Engineer: The target is a RidA family protein from Bacteroidota.

Target sequence: MTRINHKNPENLFDPTPYAFCHSTHTMSPGRFIFISGQSGGQDLEHTLSNNFKTQVHYALINLKTVLDDNNLAPEDVLKITVLIVDHNEDKLKIWTEEMKEIWKNQKYPASTLIPVPRLALDNMLIEVDAIAFKAEK

Starting binder: GIDVDALSDEEAIALFESFEALADAAEASDDPAARRAELIDQIFELPGHTRYLARLVRLAKADPELMRRLRSFGERLTPGFARDIEFRARQ

Analyst: All structures and binding effects here are predictions from computer models, not measurements.

Engineer: If E to D at position 45 goes into the binder, is the complex more or less stable?

Analyst: More stable, by prediction, so it becomes the baseline. The shorter acid, in helix 2, keeps the hydrogen bond to target N51 but gives up a salt bridge with target K53. The contacts don't explain the gain.

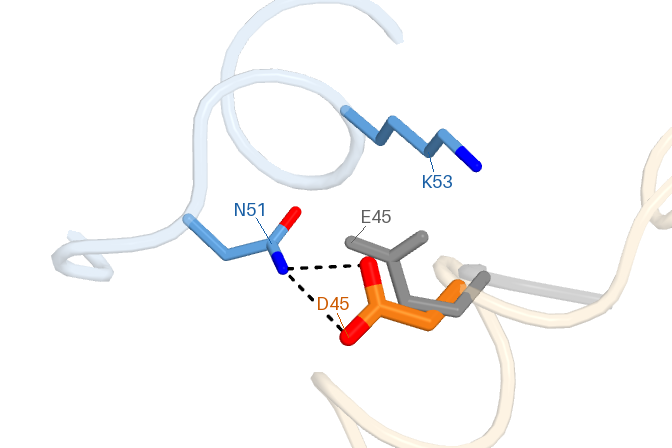
E to D at position 45 near target N51 and K53, with the old side chain gray, the new one orange and target residues blue. In every panel, a dashed line is a polar contact in that particular model; the description keeps to bonds found in a majority of the models.

Engineer: Is L to I at position 53, with F to G at 81, expected to keep, gain or lose binding?

Analyst: Likely to lose a great deal. The original residues, in helices 3 and 5, only graze target H57 and Y58 respectively, yet the variant cannot be placed reliably on the target. Trading a ring for flexible glycine may undermine the fold, though either mutation could be responsible.

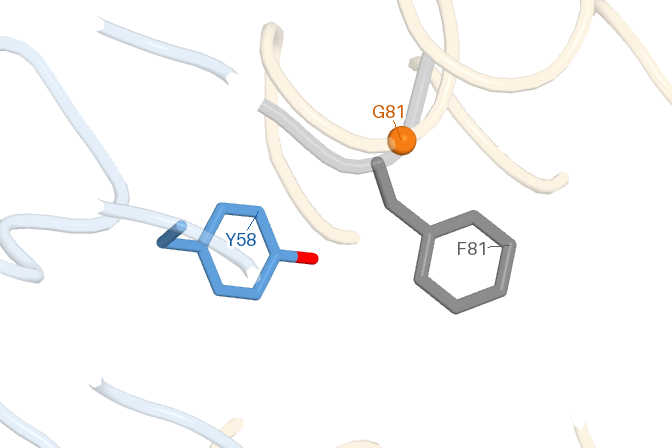
F to G at position 81, beside target Y58.

Engineer: Is H to D at position 49, with T to N at 50, predicted to give the better binder?

Analyst: Yes, predicted better, and both carry forward. In helix 3, binder H49 hydrogen-bonded to target E98. D49 instead forms a salt bridge with target K53 and a hydrogen bond to H57, though it sits near E98's like charge. Binder N50 takes over the E98 bond and, like the threonine, rests against target E101. The pair seems to suit this mixed-charge patch, but the credit can't be divided.

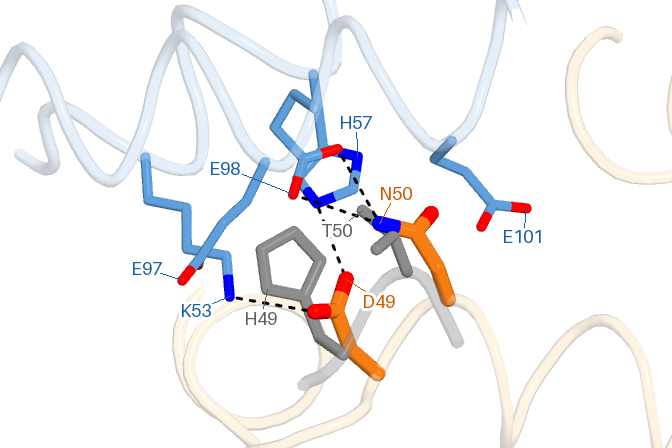
H to D at position 49 and T to N at 50, with target K53, H57, E98 and E101.

Engineer: What does D to N at position 41, with L to V at 46, do to binding?

Analyst: It sharply impairs predicted binding. Binder N41 keeps the hydrogen bonds to target S49 and T54 but no longer lies against N51. Loop position 46 only brushes target K53 either way. A charged acceptor at 41 may make stronger bonds, but the valine could also be the cause.

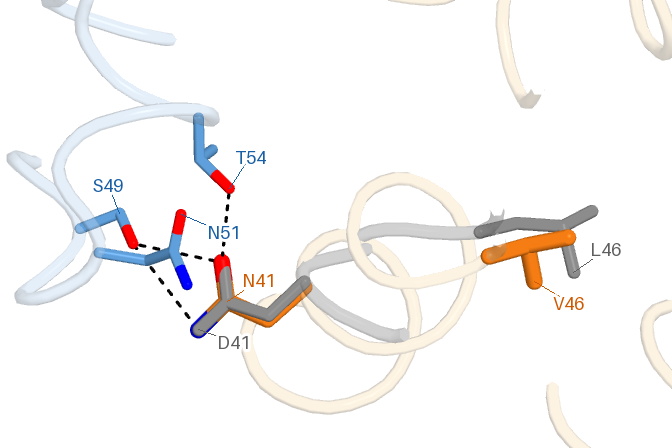
D to N at position 41 and L to V at 46, with target S49, N51 and T54.

Engineer: Does I to V at position 40, with D to Y at 49, compromise binding relative to the baseline?

Analyst: Yes, the prediction is worse. Binder V40 still touches target Y58. Binder Y49 lies against target K53 and H57 and hydrogen-bonds to H57 and E98, but cannot make the K53 salt bridge. That loss, or the smaller side chain at 40, may outweigh the new contacts.

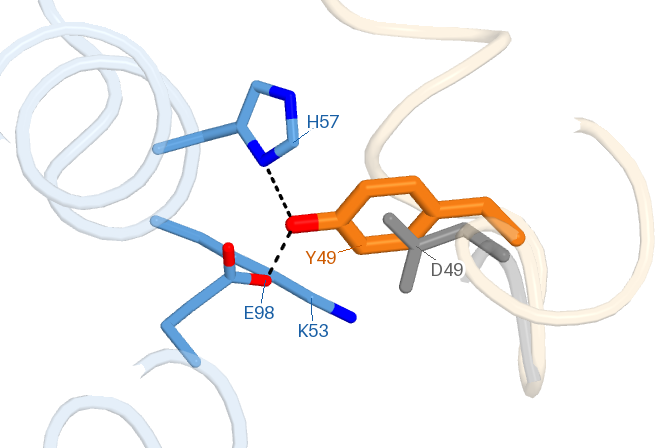
D to Y at position 49, with target K53, H57 and E98.

Engineer: Would A to L at position 12, with F to W at 87, make the binder better?

Analyst: Probably not; it looks worse. Position 12 has no lasting target contact either way. In helix 5, binder F87 lies across target K64, T65 and D68, while tryptophan keeps only K64. Binder G80 also loses its backbone bond to target Q42. The larger ring may fit poorly, though it isn't tested alone.

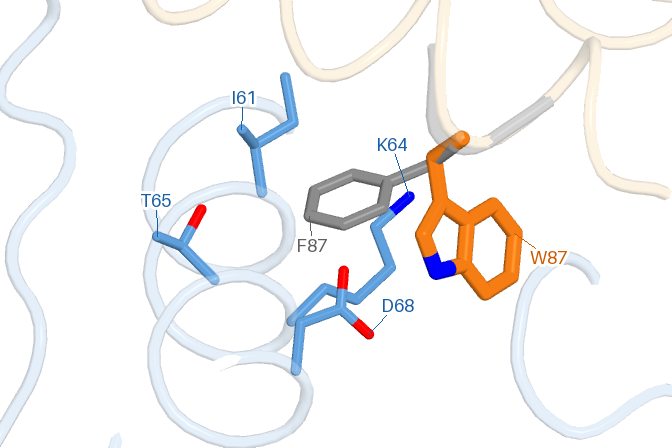
F to W at position 87, with target I61, K64, T65 and D68.

Engineer: With F to Y at position 81, is the complex more or less stable?

Analyst: Less stable in the model. Either ring just skims target Y58. Elsewhere, the hydrogen bond to target H57 passes from binder D49 to D84 and some packing is added, so the contacts offer no clear reason.

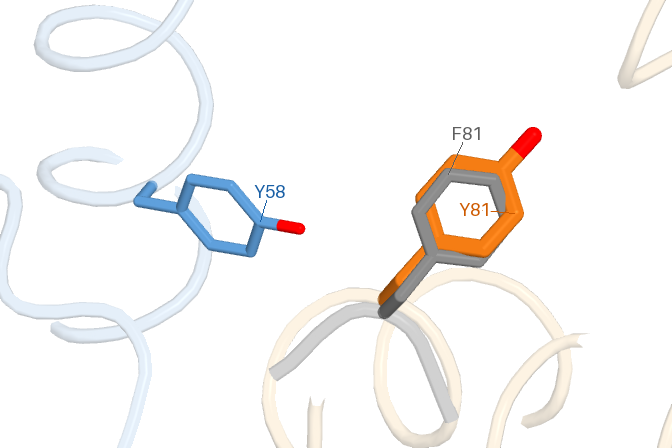
F to Y at position 81, beside target Y58.

Engineer: Should F to H at position 44 keep, gain or lose binding?

Analyst: It is likely to gain a lot, and becomes the baseline. Histidine, in helix 2, retains the backbone bond to target K53 and packing against H57 and Y58. It gives up contact with target T54 but hydrogen-bonds to Y58, while binder T78 switches its bond from Y58 to the target's Q42 backbone. The H57 bond again passes from binder D49 to D84. A ring that both packs and hydrogen-bonds plausibly suits these polar aromatic neighbors.

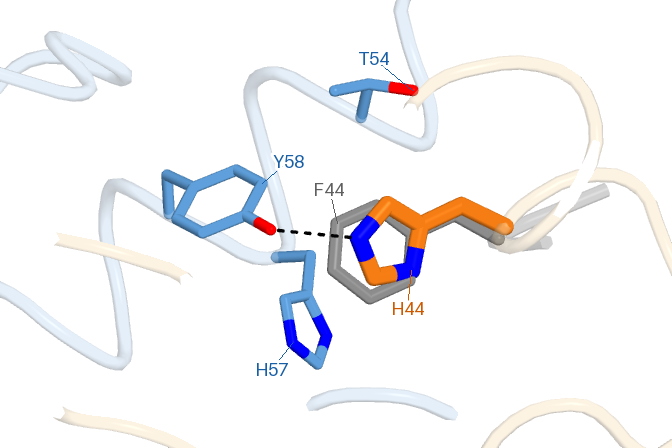
F to H at position 44, with target T54, H57 and Y58.

Engineer: Is Q to A at the binder's position 42 predicted to be better?

Analyst: No, predicted comparable, so the baseline stays. Neither side chain holds a contact with the target.

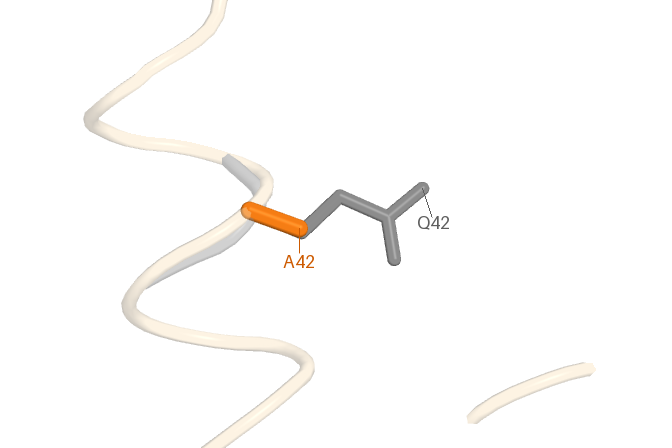
Q to A at position 42, with no target residue close enough to draw.

Engineer: Explain what G to A at position 80 does.

Analyst: It leaves predicted binding about unchanged and isn't kept. The backbone hydrogen bond to target Q42 survives, and the new methyl touches target Q42 and Y58 without evident benefit.

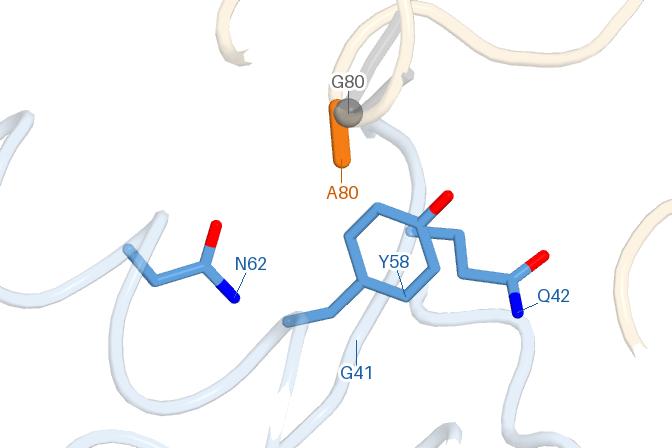
G to A at position 80, with target G41, Q42, Y58 and N62.

Engineer: Does F to L at position 87 compromise binding?

Analyst: Yes, it is expected to. Phenylalanine now covers target I61, K64, T65 and D68, whereas leucine reaches only I61 and K64. Tryptophan also lost T65 and D68, which suggests that shape matters more here than hydrophobicity alone.

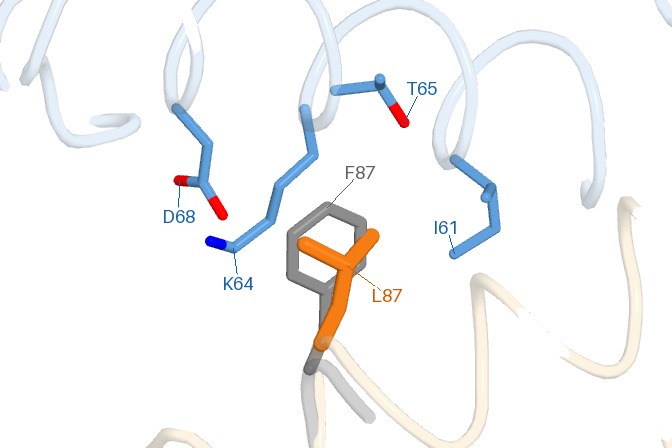
F to L at position 87, with target I61, K64, T65 and D68.

Engineer: Would D to N at position 84 improve the binder?

Analyst: Probably not; it looks worse. Both residues, in helix 5, hydrogen-bond to target H57 and touch I61, though binder F87 slips off target T65. The negative charge may strengthen the bond to histidine.

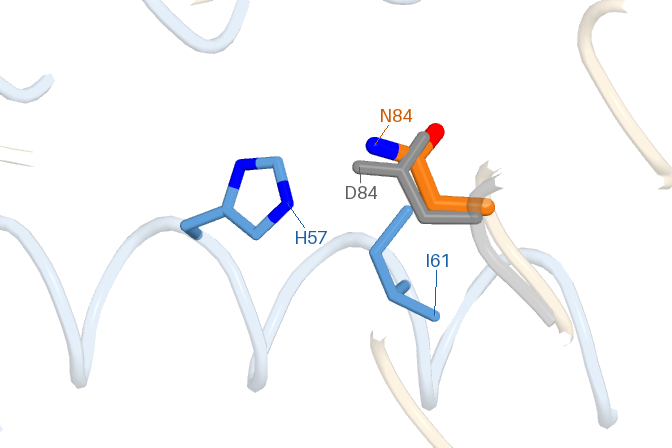
D to N at position 84, with target H57 and I61.

Engineer: If D to G at position 30 and E to R at 75 go in, is the complex more or less stable?

Analyst: About equally stable, as modelled, and neither is kept. These loop and helix 4 positions make no sustained target contact before or after.

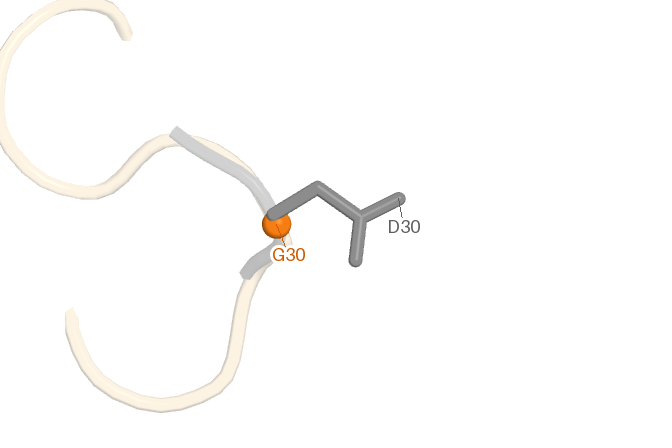
D to G at position 30, with no target residue close enough to draw.

Engineer: Is D to E at position 49, with G to E at 80, expected to keep, gain or lose binding?

Analyst: Likely to lose heavily. Binder E49 drops the salt bridge with target K53 yet stays near E98, presumably leaving repulsion uncompensated. Binder E80 keeps the backbone bond and presses against target Q42 and Y58, while binder I40 loses Y58. Crowding there could contribute too.

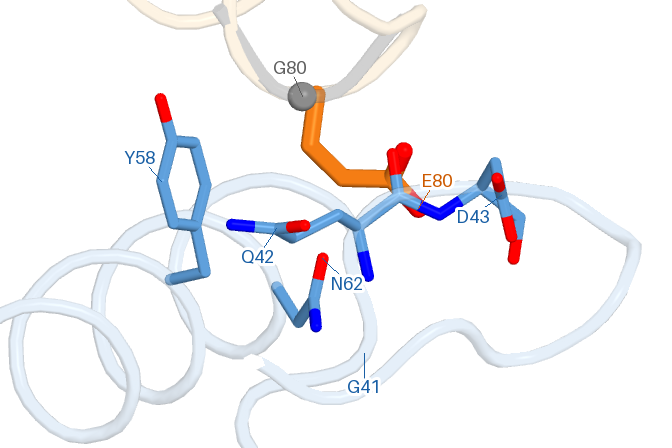
G to E at position 80, with target G41, Q42, D43, Y58 and N62.

Engineer: Is N to T at position 50, with R to F at 88, the better binder?

Analyst: No, predicted far worse. Threonine still touches target E101 but lacks the hydrogen bond to E98. Position 88 loses its marginal contact with target H57, and binder F87 leaves target I61. A new salt bridge from binder R51 to E101 apparently can't compensate. Neither mutation can be blamed alone.

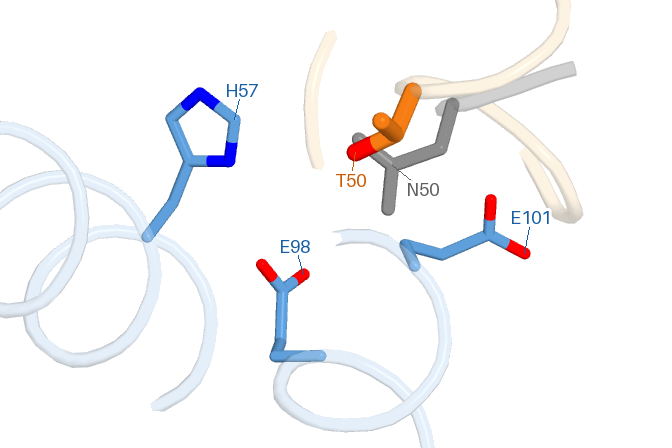
N to T at position 50, with target H57, E98 and E101.

Engineer: What does D to E at position 45, with P to D at 79, do to binding?

Analyst: It leaves predicted binding roughly unchanged, so the baseline stands. Binder E45 keeps the hydrogen bond to target N51 and adds packing there. Binder D79 touches target D43, as proline did. Aspartate's earlier advantage at 45 may depend on context, or be offset here.

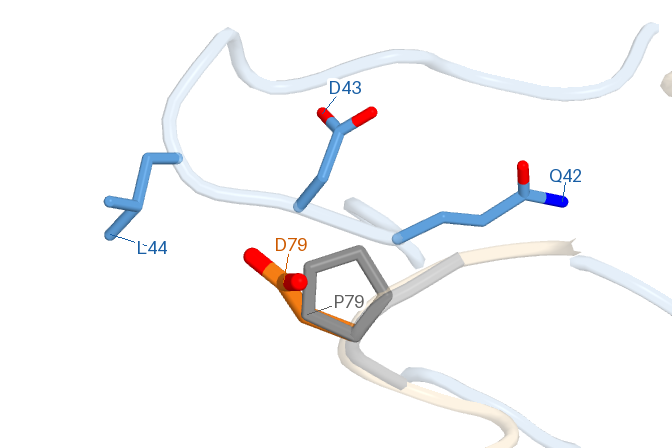
P to D at position 79, with target Q42, D43 and L44.

Engineer: Which design is best overall?

Analyst: The one from step 8, predicted to bind far better than the start. It carries F to H at position 44, E to D at 45, H to D at 49 and T to N at 50.

Final binder: GIDVDALSDEEAIALFESFEALADAAEASDDPAARRAELIDQIHDLPGDNRYLARLVRLAKADPELMRRLRSFGERLTPGFARDIEFRARQ

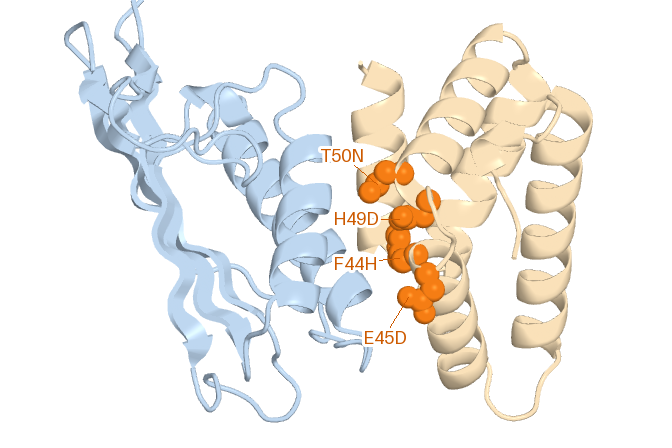
The final complex, with the target pale blue, the binder pale orange and side chains that differ from the start as orange spheres.

Engineer: What does this target want from a binder?

Analyst: The predictions favor a polar ring, histidine, at binder position 44 against target H57 and Y58, with acids at 41 and 45 bonding to target S49, T54 and N51. They favor a short acid at 49 for target K53, paired with an amide at 50 for E98.

In helix 5, they favor aspartate at 84 for target H57, phenylalanine at 81, and phenylalanine at 87 across target I61, K64, T65 and D68. Binder R83 bonds to target N62 and T65, and R90 pairs with D68, though neither is varied. Glycine or alanine at 80 preserves the backbone bond to target Q42.

Avoid leucine at 87, tyrosine at 81 and asparagine at 84. Paired mutations also caution against neutralizing 41, enlarging 49 or 87, threonine at 50, glutamate at 80 and glycine at 81.